The target is an ISLre2 family transposase from Ligilactobacillus salivarius.

Target sequence: MIDQMERKLVNLAFSSKTNIEFEEKMTEIIYQEISKVVSRVFEEIDNQLVTNTKAKGYEIERRDNRIIQFLFGDVEFSRRLYKKGKSSLYALDDYLGFEARVRYSQQ

Starting minibinder: DDDDIKDRYLVLLLEFGRDVILDMIDYFKKEGVSKGFQKMVLEVILKAFESLVDEMGSDDEEVQKALNKMRDVFDDFVNQ

Predicted structure:
């Protein structure tokens, strides 16, 4: 993963491209990798929230995907939907402060 | 309890990012990549992590310390 990014960047450094194409492609390579790492971190935070969320009386119903747009790109991640009676909750979204159907991270 | 999970994972992400920067500097030097290109890469990475910390809204002391350690790697690179 890191090795793949490094190889792509080395190949880019030695390719014959215009300066604008270098910067755009370099940024794309880096941002894609950062977005993947952030996605995995969000999913791990979601994993860490299970015990306390269940302790509040919620039960896991399913997993749903969400996309949050950052300056470095879209981060797509999977997290748990919980139910407690008539209430529903995405514990990760509530914990991180992501509003329903907002694609931007909270400023 | 859950209060510091976000900040703990932000610290781990920033420590990972710093390690990535150090590894890339070593790898790029071995491959003969110019210092100018290395600087551009490090700037993009650093700005991405600064943006992440800002957008996640963390004031945590350990998060800020980890971010500053990443900045130090960049500053050391630029001043060599």
């Amino acid at each position: 993963m890191i090795d793949q990014m490094e190889r792509k960047l080395v190949n880019l450094a030695f390719s014959s491209k215009t300066n604008i194409e270098f910067e755009e492609k370099m940024t794309e390579i880096i941002y894609q990798e950062i977005s993947k790492v952030v996605s995995r971190v969000f999913e791990e935070i979601d994993n860490q929230l299970v015990t306390n969320t269940k302790a509040k009386g919620y039960e896991i119903e399913r997993r749903d995907n969400r996309i949050i747009q950052f300056l470095f790109g879209d981060v797509e991640f999977s997290r748990r939907l919980y139910k407690k009676g008539k209430s529903s909750l995405y514990a990760l979204d509530d914990y991180l402060g992501f509003e329903a159907r907002v694609r931007y991270s909270q400023q | 309890d859950d209060d510091d999970i976000k900040d703990r994972y932000l610290v781990l992400l920033l420590e990972f990012g710093r390690d990535v920067i150090l590894d890339m500097i070593d790898y790029f030097k071995k491959e003969g990549v110019s210092k100018g290109f290395q600087k551009m890469v490090l700037e993009v990475i650093l700005k991405a992590f600064e943006s992440l910390v800002d957008e996640m809204g963390s004031d945590d002391e350990e998060v800020q310390k980890a971010l500053n350690k990443m900045r130090d790697v960049f500053d050391d690179f630029v001043n060599q």

All structures and rankings here reflect how a predictive model sees the interface, and none was measured in a lab.

Q: How do V20L, M24L and F37K affect the starting binder?

A: The mutant ranks far higher and becomes the working design. In helix 1, L20 rests on target M5 where valine met target I2, and L24 keeps target E6 but loses M5. In helix 2, K37 exchanges phenylalanine's contacts with target L9 and M26 for F22 and hydrogen-bonds to the backbone of target A13. Nearby, binder V41 also gains target F22. A better-seated helix 2 may contribute, but no single mutation can be credited.

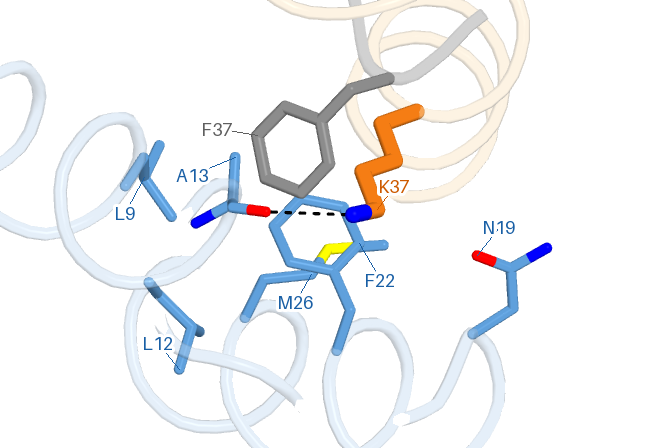
F37K is shown near target A13, F22 and M26, with the old side chain gray, the new one orange and target residues blue. These views use one predicted model apiece and draw its polar contacts as dashes; some don't hold up in repeat predictions, and the text doesn't count them.

Q: What happens with I5L, L13N and E55N?

A: The ranking falls far lower, so the working design stays. L5, early in helix 1, trades target I45 for L49. N13 only grazes target V37 and V41, while N55 keeps its contact with target F70. Placing a polar amide against two valines is a plausible cost, as is losing I45.

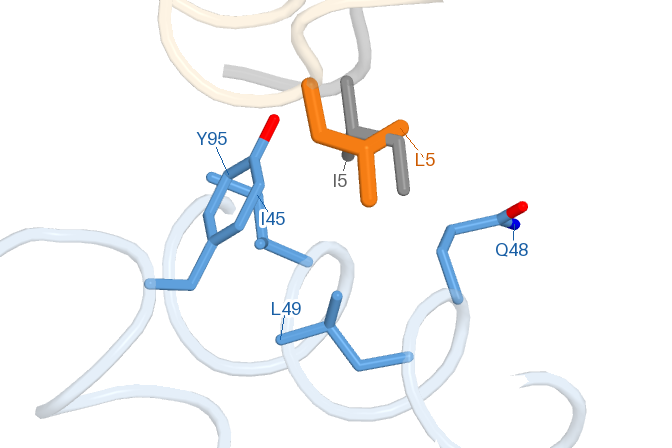
I5L is shown with target I45, Q48, L49 and Y95.

Q: How does a mutant with F16I, L24A and G32Q fare?

A: It ranks lower and is dropped. I16 retains target V37 but no longer reaches target I2. A24 replaces packing against target E6 with a backbone hydrogen bond, and loop position 32 remains marginal. Binder L20 also loses target M5. Despite a few new contacts elsewhere, the smaller side chains probably cover the start of the target's helix less well.

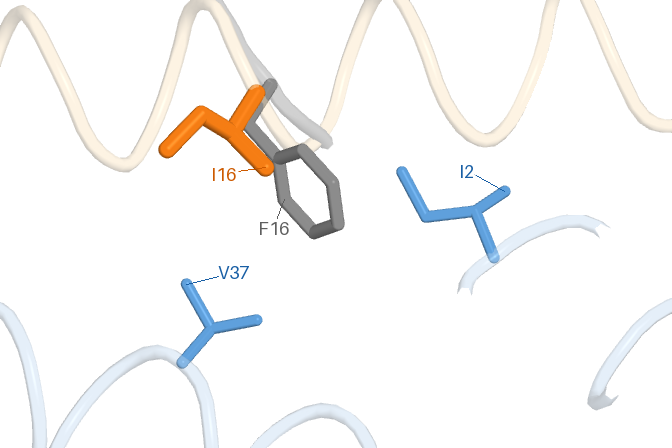
F16I is shown beside target I2 and V37.

Q: What do L13V and F49W do?

A: The mutant ranks about level with the working design, which is retained. V13 still meets target V41, and W49 in helix 2 still meets target I34. Both remain hydrophobic and keep their partners, suggesting some latitude in size.

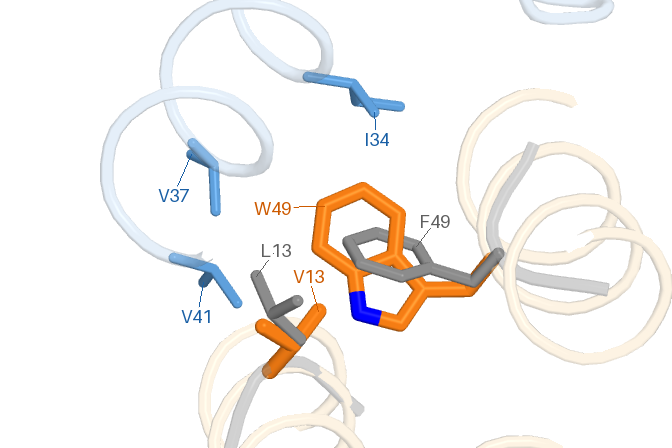
L13V and F49W are shown with target I34, V37 and V41.

Q: Where do I5H, L24Y and V41I place the binder?

A: Far lower, and none is kept. H5 adds a hydrogen bond to target Y95 but gives up target I45 and Q48. Y24 spreads onto target M5 and L9, while I41 swaps target M26 for L9. The more polar histidine may suit this hydrophobic site poorly, or the two enlarged side chains may crowd each other near L9.

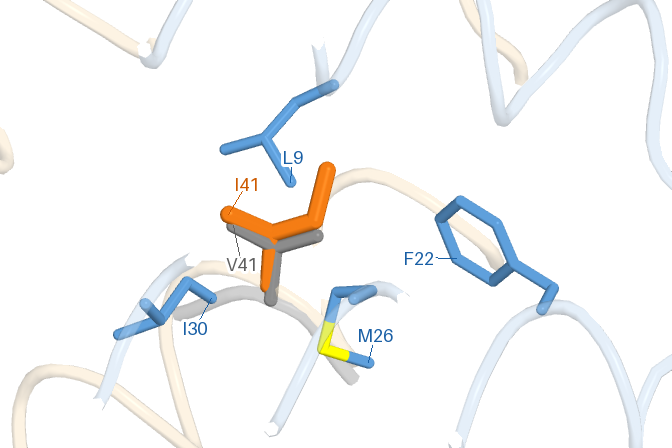
V41I is shown among target L9, F22, M26 and I30.

Q: What follows from F16M, L20V and E31D, all in helix 1?

A: This mutant ranks far lower and is set aside. The binder is modelled in a different pose: M16 leaves target I2 and V37 for T27, I30 and Y31, and V20 moves to target I34 and F72. D31 lands near target E99, a like charge. Losing the ring at 16 and shortening 20 may weaken the original arrangement's anchoring.

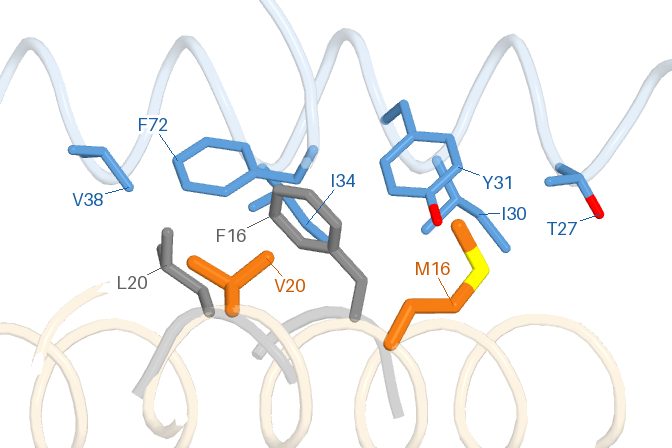
F16M and L20V are shown near target I30, Y31, I34 and F72, with the old binder laid onto the new pose.

Q: How do K6M and D23N compare with the working design?

A: The ranking is essentially unchanged, and neither is adopted. M6 packs against target Y95 and L96 as lysine did, with the same backbone hydrogen bond, so the positive charge seems dispensable. N23 removes a negative charge beside target E6 but scarcely contacts it, and no benefit is evident.

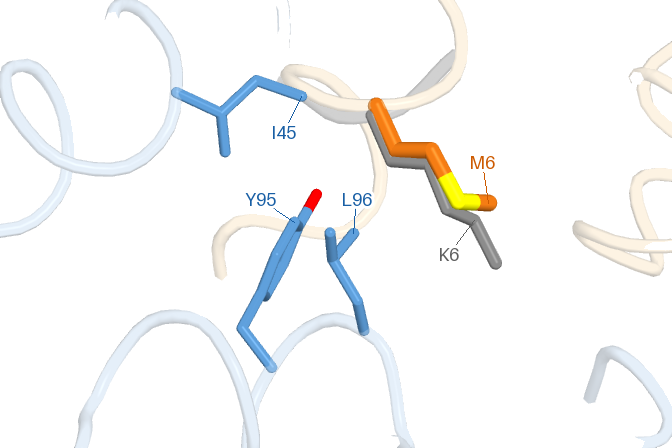
K6M is shown with target I45, Y95 and L96.

Q: What is the result of K6F and Y9I?

A: The pair ranks far lower and is discarded. F6 keeps the backbone bond to target Y95 but packs only against L96. I9 holds target V41 and I45 while losing E44 and Q48, and binder I5 slips off target I45. A rigid ring at 6 or a branched residue at 9 may disturb how this end of helix 1 sits.

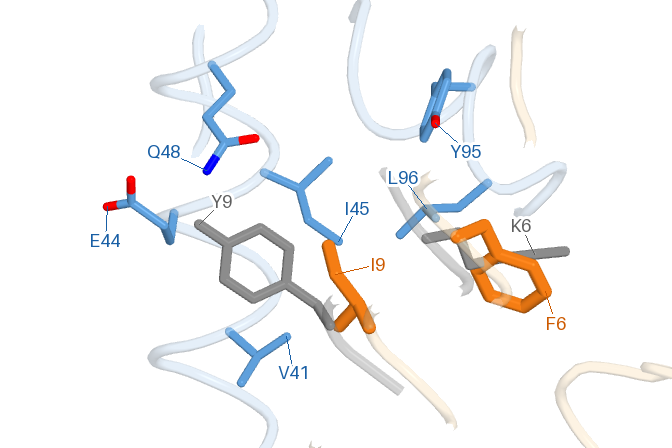
Y9I and K6F are shown with target V41, E44, I45, Q48, Y95 and L96.

Q: How does the binder respond to D3N, D4E and Y9L?

A: It ranks lower, leaving the working design in place. Positions 3 and 4 only brush target Y95, before and after. L9 keeps target E44 and I45 but loses V41 and Q48, while binder R8 gains a hydrogen bond to target Q48. The clearest change is at 9, though these contacts alone do not explain the decline.

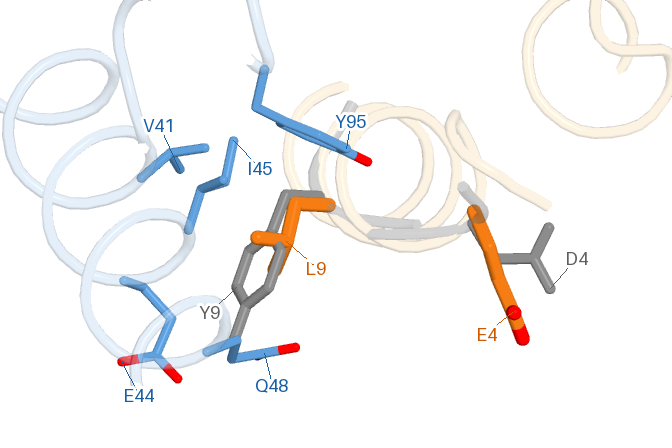
Y9L and D4E are shown with target V41, E44, I45, Q48 and Y95.

Q: What comes of D3S, L13F and S51P?

A: A far lower ranking results, so none carries forward. S3 remains peripheral, and the bulky F13 shifts from target V41 to V37 and V38. P51 still touches target L71, but proline lacks the backbone NH that a helix normally needs. Distortion of helix 2 could explain why binder L52 loses target F72 and binder M56 loses target F70.

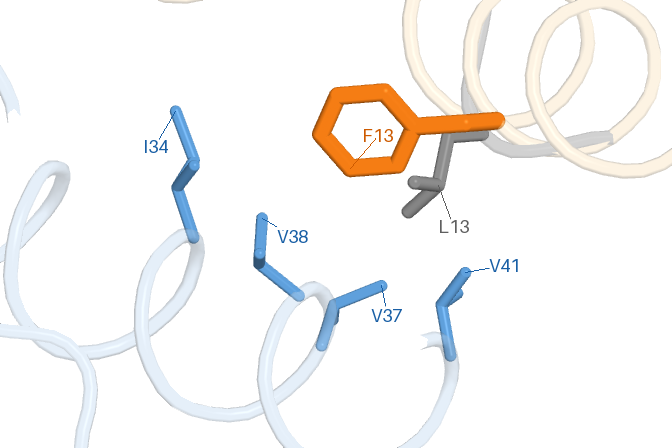
L13F is shown with target I34, V37, V38 and V41.

Q: What if F16I is paired with D54E?

A: The mutant ranks far lower and is not kept. Neither new residue makes a lasting contact: position 16 loses target I2 and V37, and position 54 in helix 2 loses its hydrogen bond to target Q107. This second decline with F16I suggests that phenylalanine's reach matters, although D54E may share the cost.

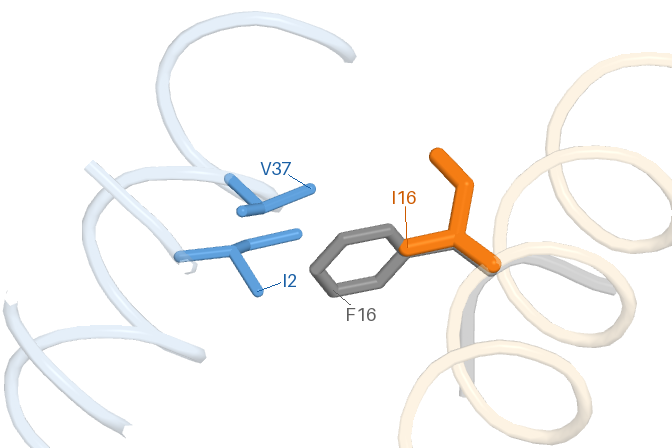
F16I is shown with target I2 and V37.

Q: What effect do D23M and K37M have?

A: The ranking holds roughly steady, and so does the working design. M23 replaces a like-charge encounter with packing against target E6, and binder L24 regains target M5. M37 still lies against target A13 and F22 but cannot form lysine's hydrogen bond. Either that bond matters little or the gains offset its loss.

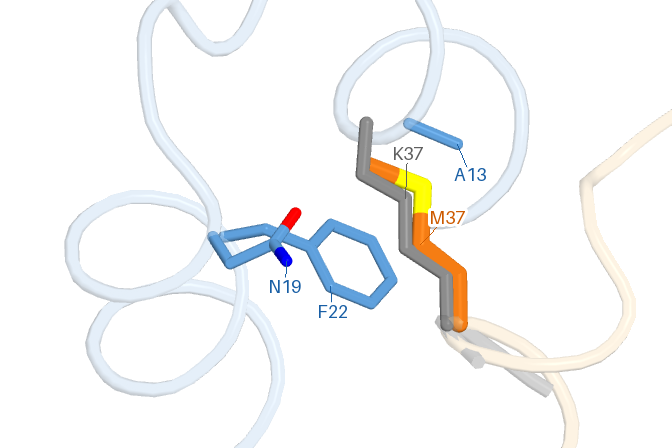
K37M is shown with target A13, N19 and F22.

Q: How do D2I and K6L fare near the binder's N-terminus?

A: They rank higher, giving a new working design. Binder I2, in the opening loop, trades aspartate's hydrogen bond to target N52 for packing against target L49 and N52. L6 preserves the contacts with target Y95 and L96, and both positions keep their backbone bonds to Y95. Replacing two charges with aliphatic side chains probably suits this largely hydrophobic patch.

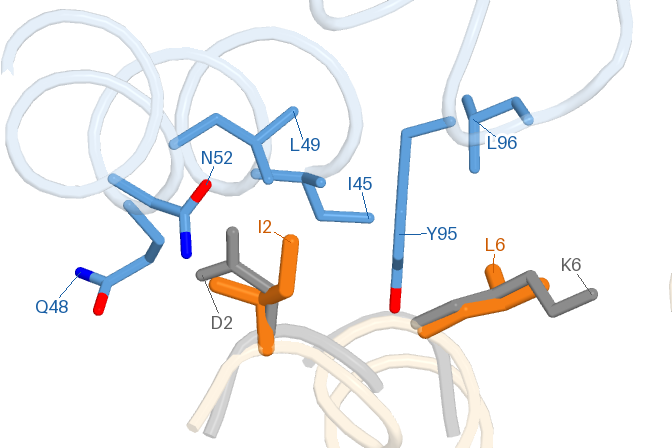
K6L and D2I are shown with target L49, N52, Y95 and L96.

Q: What happens when helix 2 receives K37Y, F49L and M56V?

A: The mutant ranks about the same and is not adopted. Y37 keeps target A13 and F22, adds N19, and hydrogen-bonds there instead of to A13. L49 only skims target I34. The short V56 loses target F42, L96 and F98 and hardly reaches F70. Gains at 37 may balance the losses, or those lost contacts may contribute little.

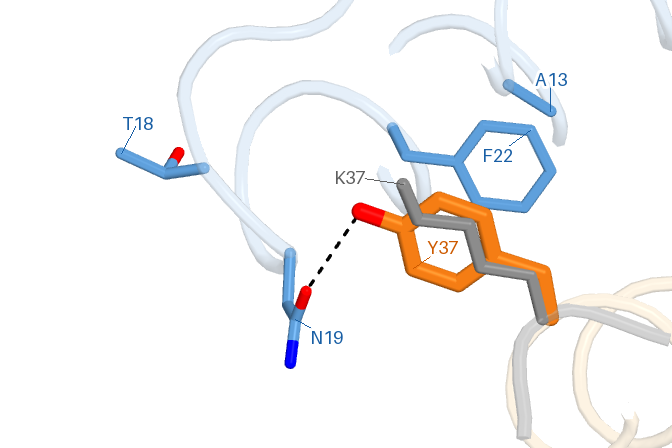
K37Y is shown with target A13, T18, N19 and F22.

Q: What do Y9Q, E31A and E55R bring?

A: Together they rank higher and join the working design. Q9 keeps only target I45, losing V41 and E44. A31 still touches target V10, and R55 stays on target F70 without glutamate's hydrogen bond to the backbone of target L71. Contacts are lost overall, so they do not explain the gain. The binder's less negative charge or alanine's preference for helices might help.

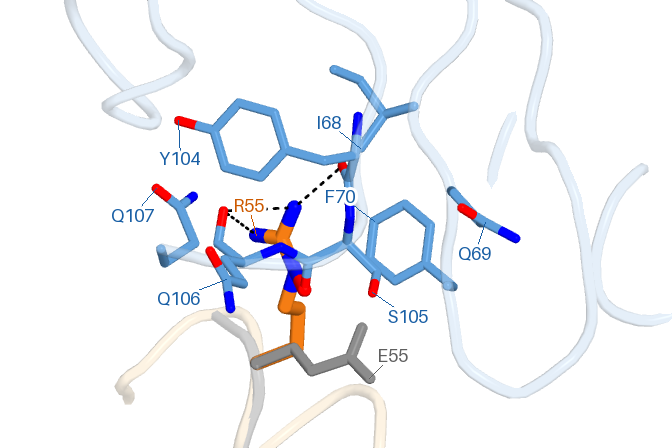
E55R is shown with target I68, Q69, F70 and Q107.

Q: What is the outcome of I5T, L6R and L52Y?

A: The mutant ranks far lower, and the working design stands. No reliable pose emerges, so the new contacts are unknown. Previously, I5 and L6 covered target I45, Y95 and L96, while L52 nestled against target V38, F70 and F72. A small polar residue, a charge and a bulky ring may together disrupt these hydrophobic sites.

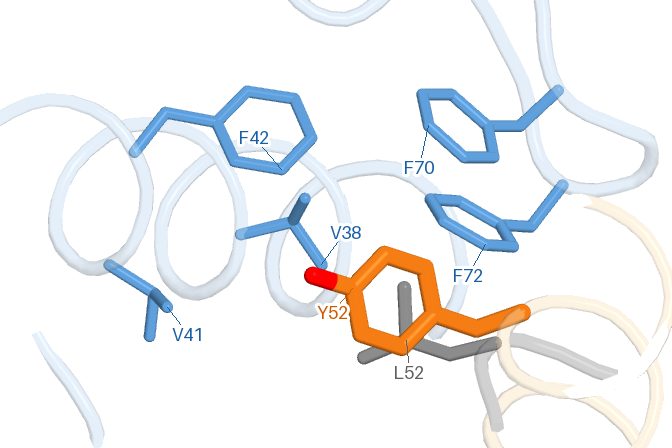
L52Y is shown with target V38, V41, F42, F70 and F72.

The best design overall carries D2I, K6L, Y9Q, V20L, M24L, E31A, F37K and E55R. It ranks far higher than the start, and its interface is predicted with confidence.

Final sequence: DIDDILDRQLVLLLEFGRDLILDLIDYFKKAGVSKGKQKMVLEVILKAFESLVDRMGSDDEEVQKALNKMRDVFDDFVNQ

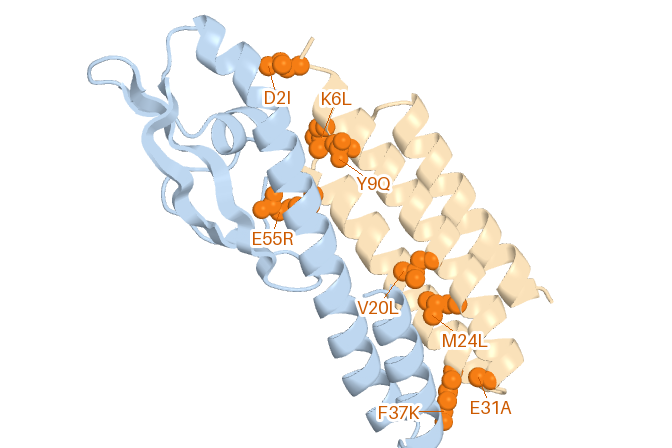
The final complex shows the target in pale blue, the binder in pale orange and the mutated side chains as orange spheres.

For this target, the predictions favor broad hydrophobic coverage by two helices. Aliphatic residues at binder positions 2, 5 and 6 suit the patch of target I45, L49, Y95 and L96. Along helix 1, the favored choices are leucine or valine at 13, phenylalanine at 16 bridging target I2 and V37, and leucines at 20 and 24. In helix 2, binder V41 and V44 cover target M26 and I30, while binder L52 meets target V38, F70 and F72. Position 37 accepts lysine, methionine or tyrosine against target A13 and F22, and the best design pairs glutamine at 9 with alanine at 31 and arginine at 55.

The predictions disfavor mutants that replace I5 or F16, put asparagine or phenylalanine at 13, add a ring at 6 or 52, or introduce proline into helix 2. Each was tested alongside other mutations, so these cautions remain inferences.